Engineer: The target is gamma-glutamylcyclotransferase from Labedella, possibly just one domain of it: MTESHALFSYGTLRYPSVQLSTFGRELPTTEDALPGFVVSSVVITDEHVLAVSGTDVHPALVWTGSPDDVVRGAVLDVTTAELDAADTYEVDDYVRIAVRLASGRHGWAYVHRDGRPPA

The starting design is an 83-residue minibinder: QSEEERREARRFIARVLRLMDFFDNFRGIFSEELSRRAEEFFSRFMENLESLTLEQVRESQREFRELNRQMAEALARARAASQ

The predicted pose of the binder on its target:
Amino acid sequence: MTESHALFSYGTLRYPSVQLSTFGRELPTTEDALPGFVVSSVVITDEHVLAVSGTDVHPALVWTGSPDDVVRGAVLDVTTAELDAADTYEVDDYVRIAVRLASGRHGWAYVHRDGRPPA
Amino acid sequence: QSEEERREARRFIARVLRLMDFFDNFRGIFSEELSRRAEEFFSRFMENLESLTLEQVRESQREFRELNRQMAEALARARAASQ
């Protein structure tokens, strides 16, 4: 019994070659958007990451709550196993949360740990 | 040993992909020279992604660290200018 989940991505996970590298297959991909968030930047301060790579910057989704803020991207249809694998792949700065997309679909997004919507 | 090497390559791939995401979302803060160097590095990386060897990973580390540092400096400069 394989369930399908909607995983929102605003970045390179939308590329077929990245999907092949990450999941071993190209994924069904549909344009969508994530309201209430912005893409912000993160500079890595983790001693382990700095020791291995020096400085590391990356983007992160951060909740603002503003109806004027919308992040455009795509939804990837992933299996439960693929979603679980993505959890082990992501850096500690992100958490996976349930979201409602602009299309009305319910899905998942990785957001900054400190940028989550209020409970 | 071989498993540890595969994990090292996967971690590097993830870091490059995240830097690509950063680059794409913050393009306006980078000089033309930095942008061209970054695009050349990312293009080469993407061409080899499915067959990337640990040797290629290790050869790319210096340039990746330099790009990362320059982009972090550009971000810091942009944030200071917006205060």

How does it sit?

Analyst: The structures and binding changes here are all computed, not measured. The binder has three helices. The first runs across the target's Tyr89, Thr12, His58 and Ser41, with binder Arg15 forming a salt bridge to target Asp56 and binder Asp21 hydrogen-bonding to target Thr12. The second meets the target helix around Val18. From the third, Asn68 hydrogen-bonds to the target's Asp56 and Val57, and Arg79 to its Ser41.

Engineer: Does the first round, L19M/F26M/R79D, make a better or worse binder?

Analyst: A far worse one, by prediction, with no reliable pose. Binder Phe26 had rested against the target strand at Ser40 and Ser41, and binder Arg79 bonded to that Ser41, while binder Leu19 only grazed target Val57. Losing the ring and the long hydrogen-bond donor may undo the grip on this strand, but the edits can't be separated.

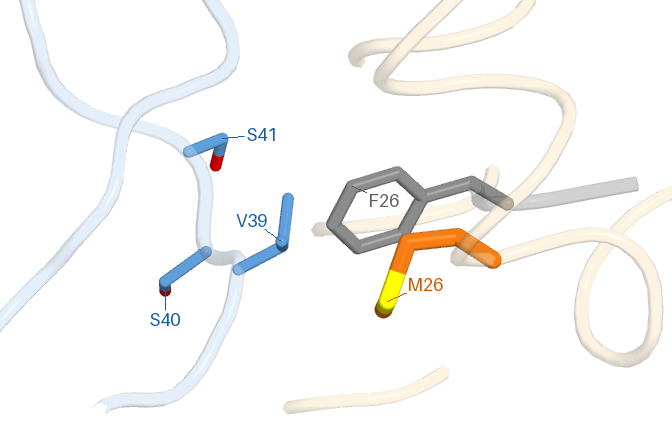
F26M beside target Val39, Ser40 and Ser41, with the old side chain gray, the new one orange and target residues blue. These views use one predicted model apiece and draw its polar contacts as dashes; a bond that most other predictions lack is treated as absent in the text.

Engineer: With E50L, is binding stronger or weaker?

Analyst: Stronger, the prediction says. In the loop after the binder's second helix, Glu50 hardly reached target Leu20, whereas leucine settles against the target's Leu20 and Ser21. A nonpolar side chain probably covers this patch better than a carboxylate that prefers water. This becomes the incumbent.

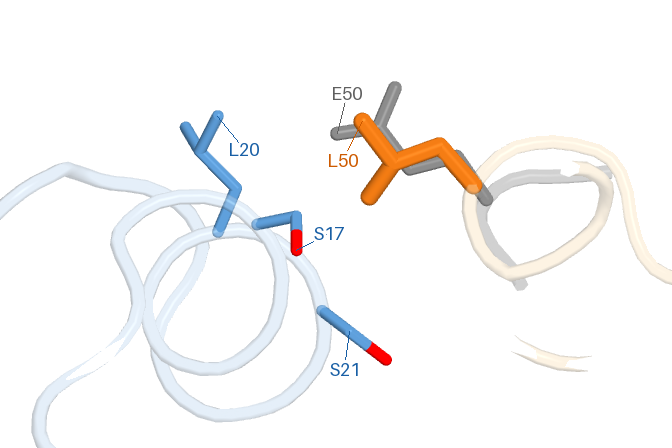
E50L with target Ser17, Leu20 and Ser21.

Engineer: How does R15M affect the thermodynamic favourability of binding?

Analyst: Predicted favourability drops sharply, and the binder has no dependable placement. Its Arg15 had a hydrogen bond to target Ser53 and the salt bridge to target Asp56. Methionine is long but uncharged and can replace neither, which likely explains why this lone edit costs so much.

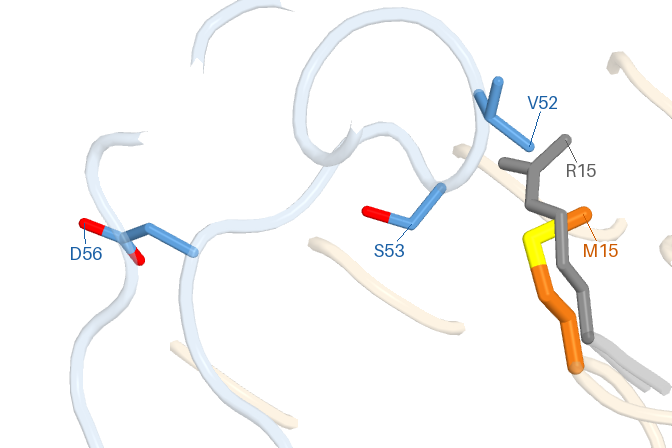
R15M with target Val52, Ser53 and Asp56.

Engineer: Characterise the effect of E32P/L54I/M71F/A72Y.

Analyst: Favourable: modelled binding improves. On the binder's third helix, Ala72 scarcely reached target Val57, while tyrosine lies against the target's Val43 and Val57. Covering those nonpolar strand residues is a plausible cause, though it isn't isolated. Binder position 71 still only skims that Val57, and positions 32 and 54 make no lasting contact. All four edits carry forward.

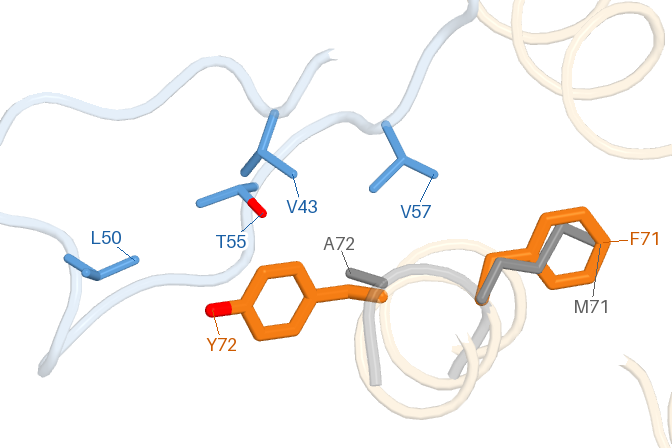
A72Y and M71F with target Val43, Leu50, Thr55 and Val57.

Engineer: How does R10Q/L17F/F22H compare with the incumbent in affinity?

Analyst: It is predicted to fall far short, with no trustworthy pose. Binder Leu17 had met target Val18, and binder Phe22 the target's Ser41, Val57 and His58; binder Arg10 was marginal. A ring at 17 could crowd the fit, and histidine at 22 may be too polar.

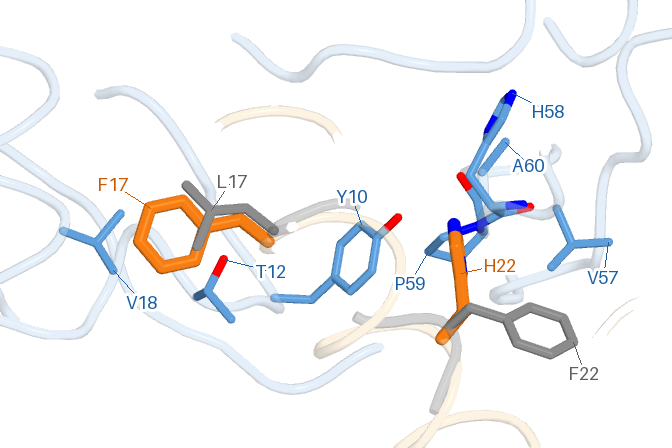
F22H and L17F laid onto the earlier design's pose, near target Thr12, Val18, Val57 and His58.

Engineer: Is A14P/M20L/E40R/Y72L a better or worse binder?

Analyst: Neither; it is predicted to stay comparable. Binder Leu72 keeps tyrosine's contacts with target Val43 and Val57 and adds target Thr55, suggesting that nonpolar bulk can serve without a ring. Binder Leu20 meets target Thr12 as methionine did. Binder position 14 still brushes target Tyr89, despite proline's tendency to disturb helices, and position 40 has no stable contact. The incumbent stays.

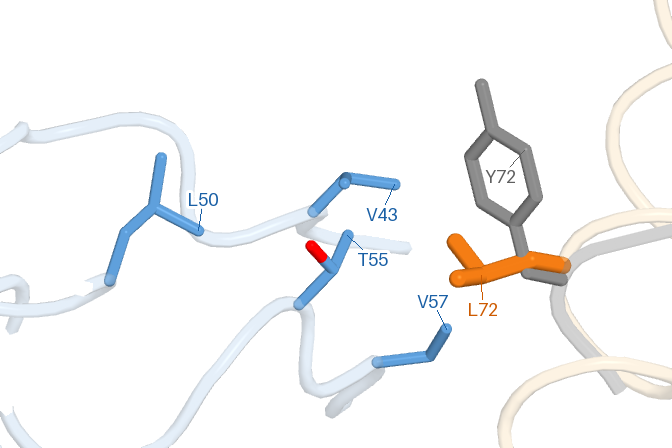
Y72L with target Val43, Leu50, Thr55 and Val57.

Engineer: Stronger or weaker with A14I/D21E/L50E/R79N?

Analyst: Much weaker, as modelled. Binder Glu21 keeps the hydrogen bonds to target Thr12, and binder Ile14 gains contact with target Tyr89. However, glutamate at binder position 50 gives up the target's Leu20 and Ser21, reversing an earlier gain, and the shorter Asn79 loses target Ser41. Those losses seem likelier causes, although the longer acid at 21 isn't cleared.

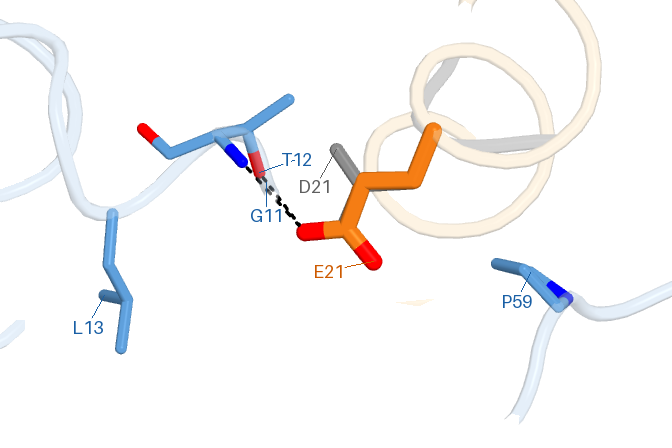
D21E with target Gly11, Thr12, Leu13 and Pro59.

Engineer: What does M20H/D21H/N25L do to the favourability of binding?

Analyst: It goes far down in the prediction, and no convincing pose emerges. Binder Asp21 had bonded to both the backbone and side chain of target Thr12, a job histidine may do poorly. Binder Met20, against that same threonine, and binder Asn25, against target Tyr10 and Val39, change too, so the blame is uncertain.

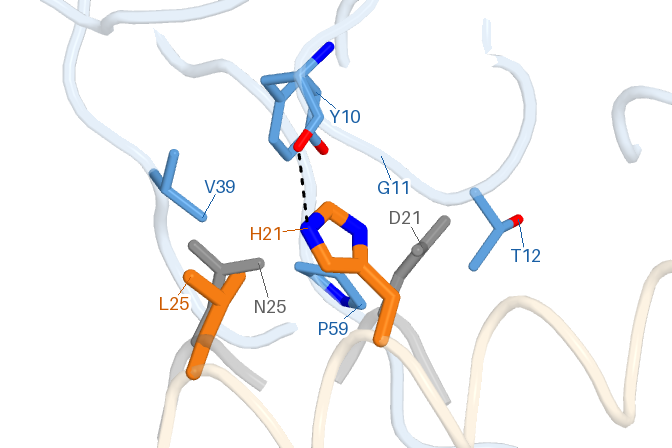
D21H and N25L with target Tyr10, Gly11, Thr12, Val39 and Pro59.

Engineer: What is the effect of F22S/F26H/Y72H?

Analyst: Very unfavourable for predicted binding. Binder Ser22 touches target Pro59 instead of Ser41, Val57 and His58. Binder His26 hydrogen-bonds to target Ser41 but loses phenylalanine's broad contact with the strand, and binder His72 lets go of target Val43. The binder's Leu75 and Arg79 also leave that serine. A new hydrogen bond apparently can't repay so much lost packing.

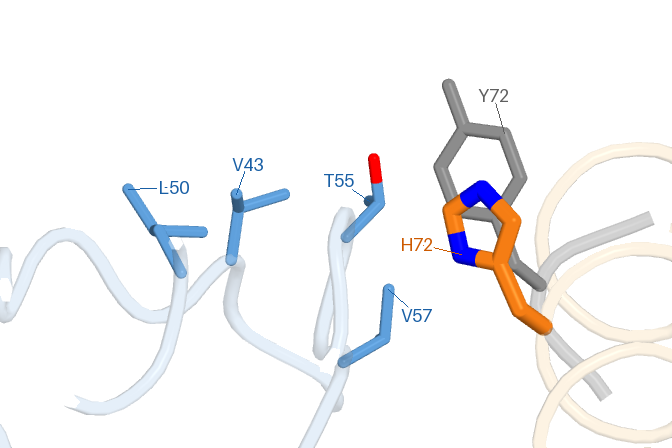
Y72H with target Val43, Leu50, Thr55 and Val57.

Engineer: Where does R10V/F26L/L49Q/R79K stand against the incumbent?

Analyst: Far below it in predicted affinity, without a credible pose. Binder Leu49 had covered the target's Ser17, Val18 and Ser21, and polar glutamine may suit that valine badly. The binder's Phe26 and Arg79 are also replaced at the Ser41 strand of the target, so even similar substitutes may not do there. Its Arg10 had little contact to lose.

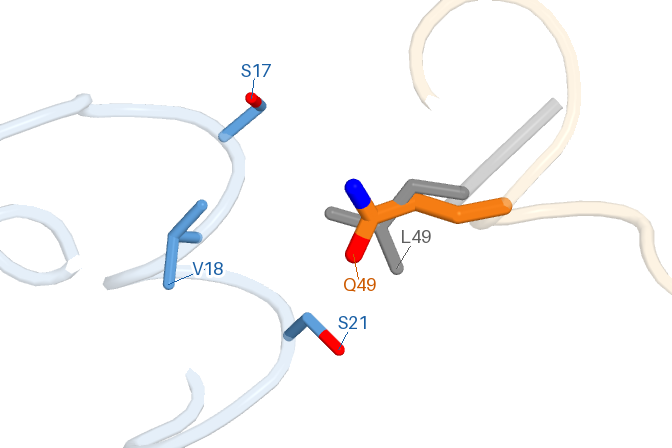
L49Q laid onto the earlier design's pose, with target Ser17, Val18 and Ser21.

Engineer: Does A14Q/N25Q/R65E give a better or worse binder?

Analyst: A better one, by prediction. Binder Gln14 lies against target Tyr89, which alanine only brushed. Binder Gln25 keeps asparagine's contacts with target Tyr10 and Val39, and binder Glu65 just reaches target Ser53, where arginine had no steady hold. Meanwhile binder Asn68 loses its bond to the backbone of target Val57. Glutamine's reach at 14 may help, but the contacts don't single out a cause. This is the new incumbent.

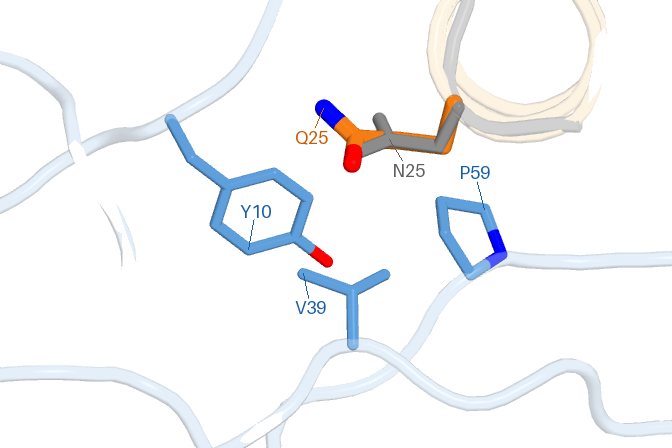
N25Q with target Tyr10, Val39 and Pro59.

Engineer: Would R10Q/D21L/E65I bind more strongly or more weakly?

Analyst: Much more weakly, in the model. Binder Gln10 gains contact with target Tyr89, and binder Ile65 with target Ser53. Binder Leu21 still sits by the target's Gly11 and Pro59, but its side chain can't hydrogen-bond, and the bonds to target Thr12 vanish. Leaving those polar groups unpartnered probably outweighs the added packing.

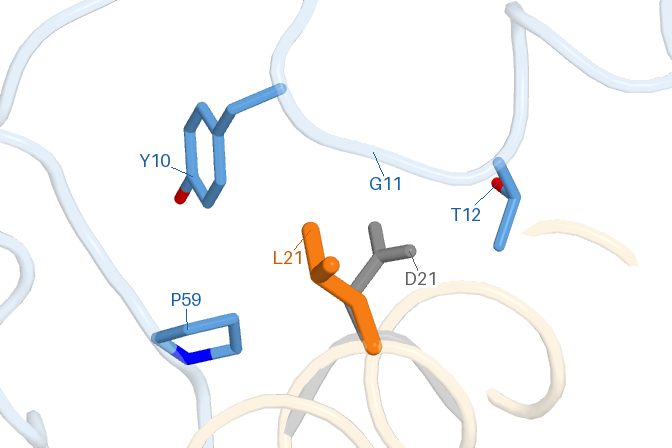
D21L with target Tyr10, Gly11, Thr12 and Pro59.

Engineer: How does favourability respond to F26L/N68S/R79F?

Analyst: The computed favourability falls steeply. Binder Leu26 keeps only target Val39, losing Ser40, Ser41 and Pro59. Binder Ser68 drops asparagine's bonds to target Thr55 and Asp56, and binder Phe79 trades the bonds to target Ser41 for contact with Val43 and Val57. The pose shifts and binder Arg15 loses its salt bridge, suggesting that these residues together hold the binder in register.

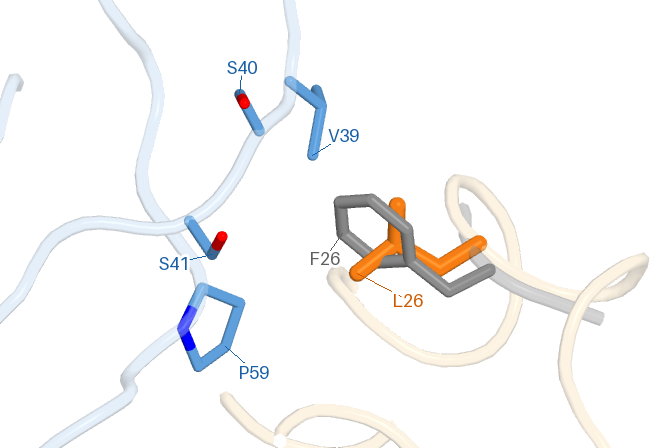
F26L with target Val39, Ser40, Ser41 and Pro59.

Engineer: Characterise R10Q/Q14L/R18W/N68Q.

Analyst: Strongly unfavourable, as predicted, with no well-defined pose. Binder Arg18 had lain against target His58 and formed a salt bridge to target Glu90, which bulky, neutral tryptophan cannot make. Lengthening binder Asn68 could also misplace its amide beside target Thr55 and Asp56. Binder Gln14, at target Tyr89, and the unengaged Arg10 change as well, so the cause stays open.

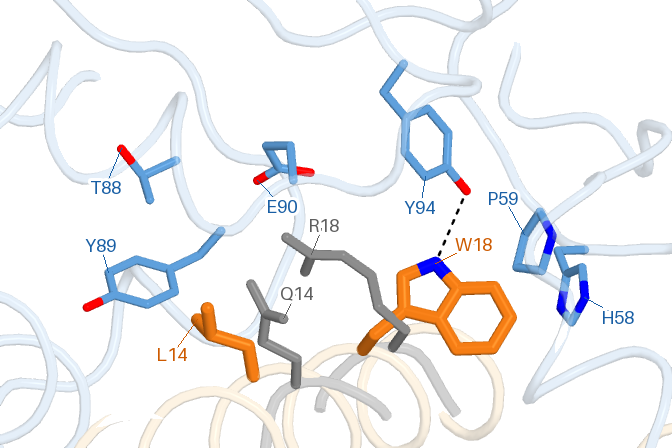
R18W and Q14L with target His58, Tyr89, Glu90 and Tyr94.

Engineer: How does L17I/L49K/E65Q measure up to the incumbent?

Analyst: Its expected affinity is far lower. Binder Ile17 keeps target Val18 but loses Thr12, as does binder Met20. Binder Lys49 keeps target Ser17 but loses Val18 and Ser21, and binder Gln65 drifts from target Ser53. Like glutamine before it, lysine may be too polar for position 49, and isoleucine's branching may fit less well at 17.

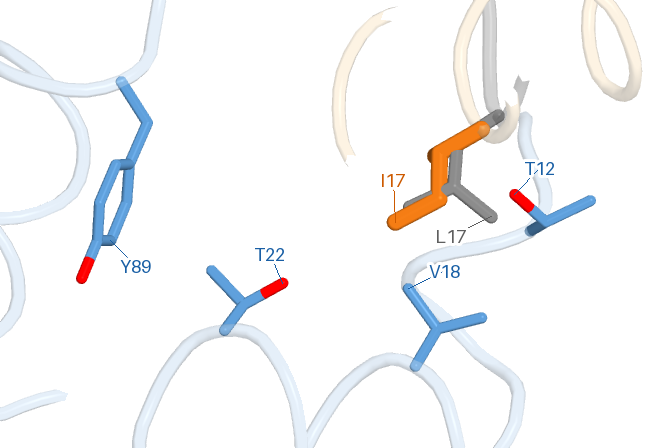
L17I with target Thr12, Val18, Thr22 and Tyr89.

Engineer: Better or worse with L17F/E65S/F71N?

Analyst: Predicted to be far worse. Binder Phe17 touches target Val18 but no longer Thr12. The binder's Met46 and Leu49 lose that valine, and its Asp21 fits less closely against the threonine, although its Arg10 gains bonds to target Ser21. Binder positions 65 and 71 had only slight contacts. The ring may be pushing its neighbours away, though it never appears as a lone edit.

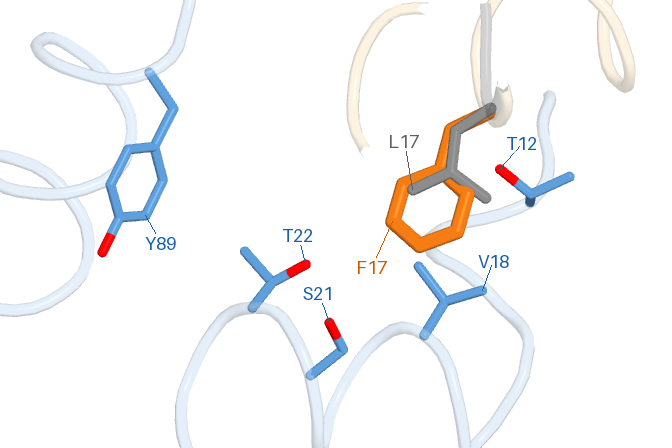
L17F with target Thr12, Val18, Ser21, Thr22 and Tyr89.

Engineer: Is D21Y stronger or weaker?

Analyst: Far weaker in the prediction, and the binder finds no reliable position. Its Asp21 had nestled by the target's Gly11 and Pro59 while bonding to Thr12. This edit stands alone, so the position itself matters: tyrosine is probably too large and can't reproduce the carboxylate's bonds.

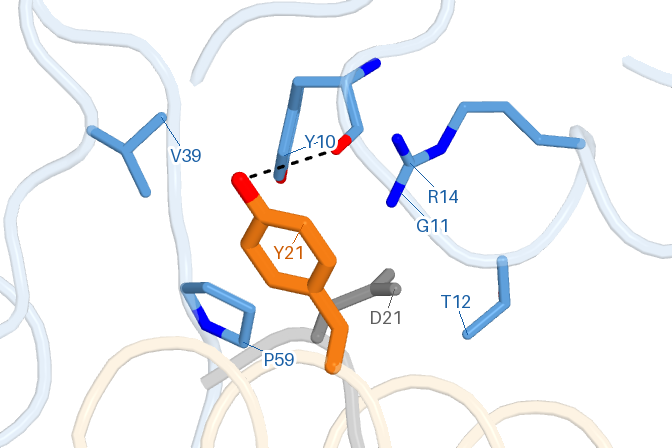
D21Y with target Tyr10, Gly11, Thr12, Val39 and Pro59.

Engineer: Which design comes out best overall?

Analyst: The one combining E50L, E32P/L54I/M71F/A72Y and A14Q/N25Q/R65E. It has a confidently modelled interface and is predicted to bind far better than the start: QSEEERREARRFIQRVLRLMDFFDQFRGIFSPELSRRAEEFFSRFMENLLSLTIEQVRESQREFEELNRQFYEALARARAASQ

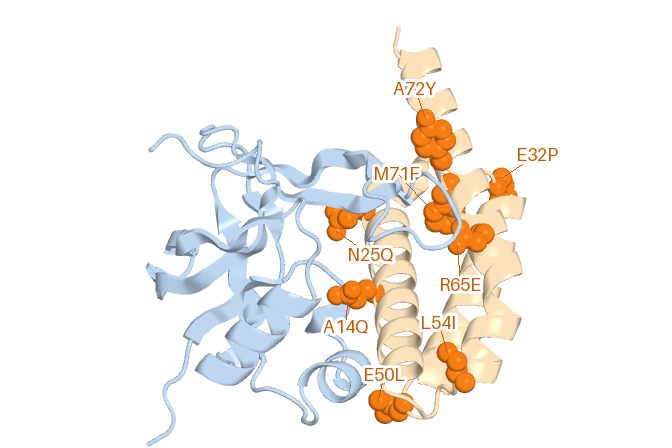
The final complex, with the target pale blue, the binder pale orange and side chains that differ from the start as orange spheres.

Engineer: So what does this target want from a binder?

Analyst: The predictions favor precise polar anchors surrounded by nonpolar packing. Single edits give the clearest evidence: binder Arg15 for target Asp56, a compact acid at binder position 21 for target Thr12, and binder Leu50 for target Leu20 and Ser21.

Combined edits give less certain support to the rest. They favor the binder's Leu17 and Leu49 around target Val18, its Phe22 and Phe26 across the strands bearing target Ser41 and His58, and tyrosine or leucine at binder position 72 over target Val43 and Val57. They also favor keeping binder Arg18 for target Glu90, Asn68 for target Thr55 and Asp56, and Arg79 for target Ser41. Glutamines at binder positions 14 and 25 fit, without being shown to be necessary.

Avoid removing the charge at binder position 15, putting rings at 17 or 21, or making the nonpolar contacts polar. Extra packing elsewhere is not predicted to rescue a design that gives up its anchors.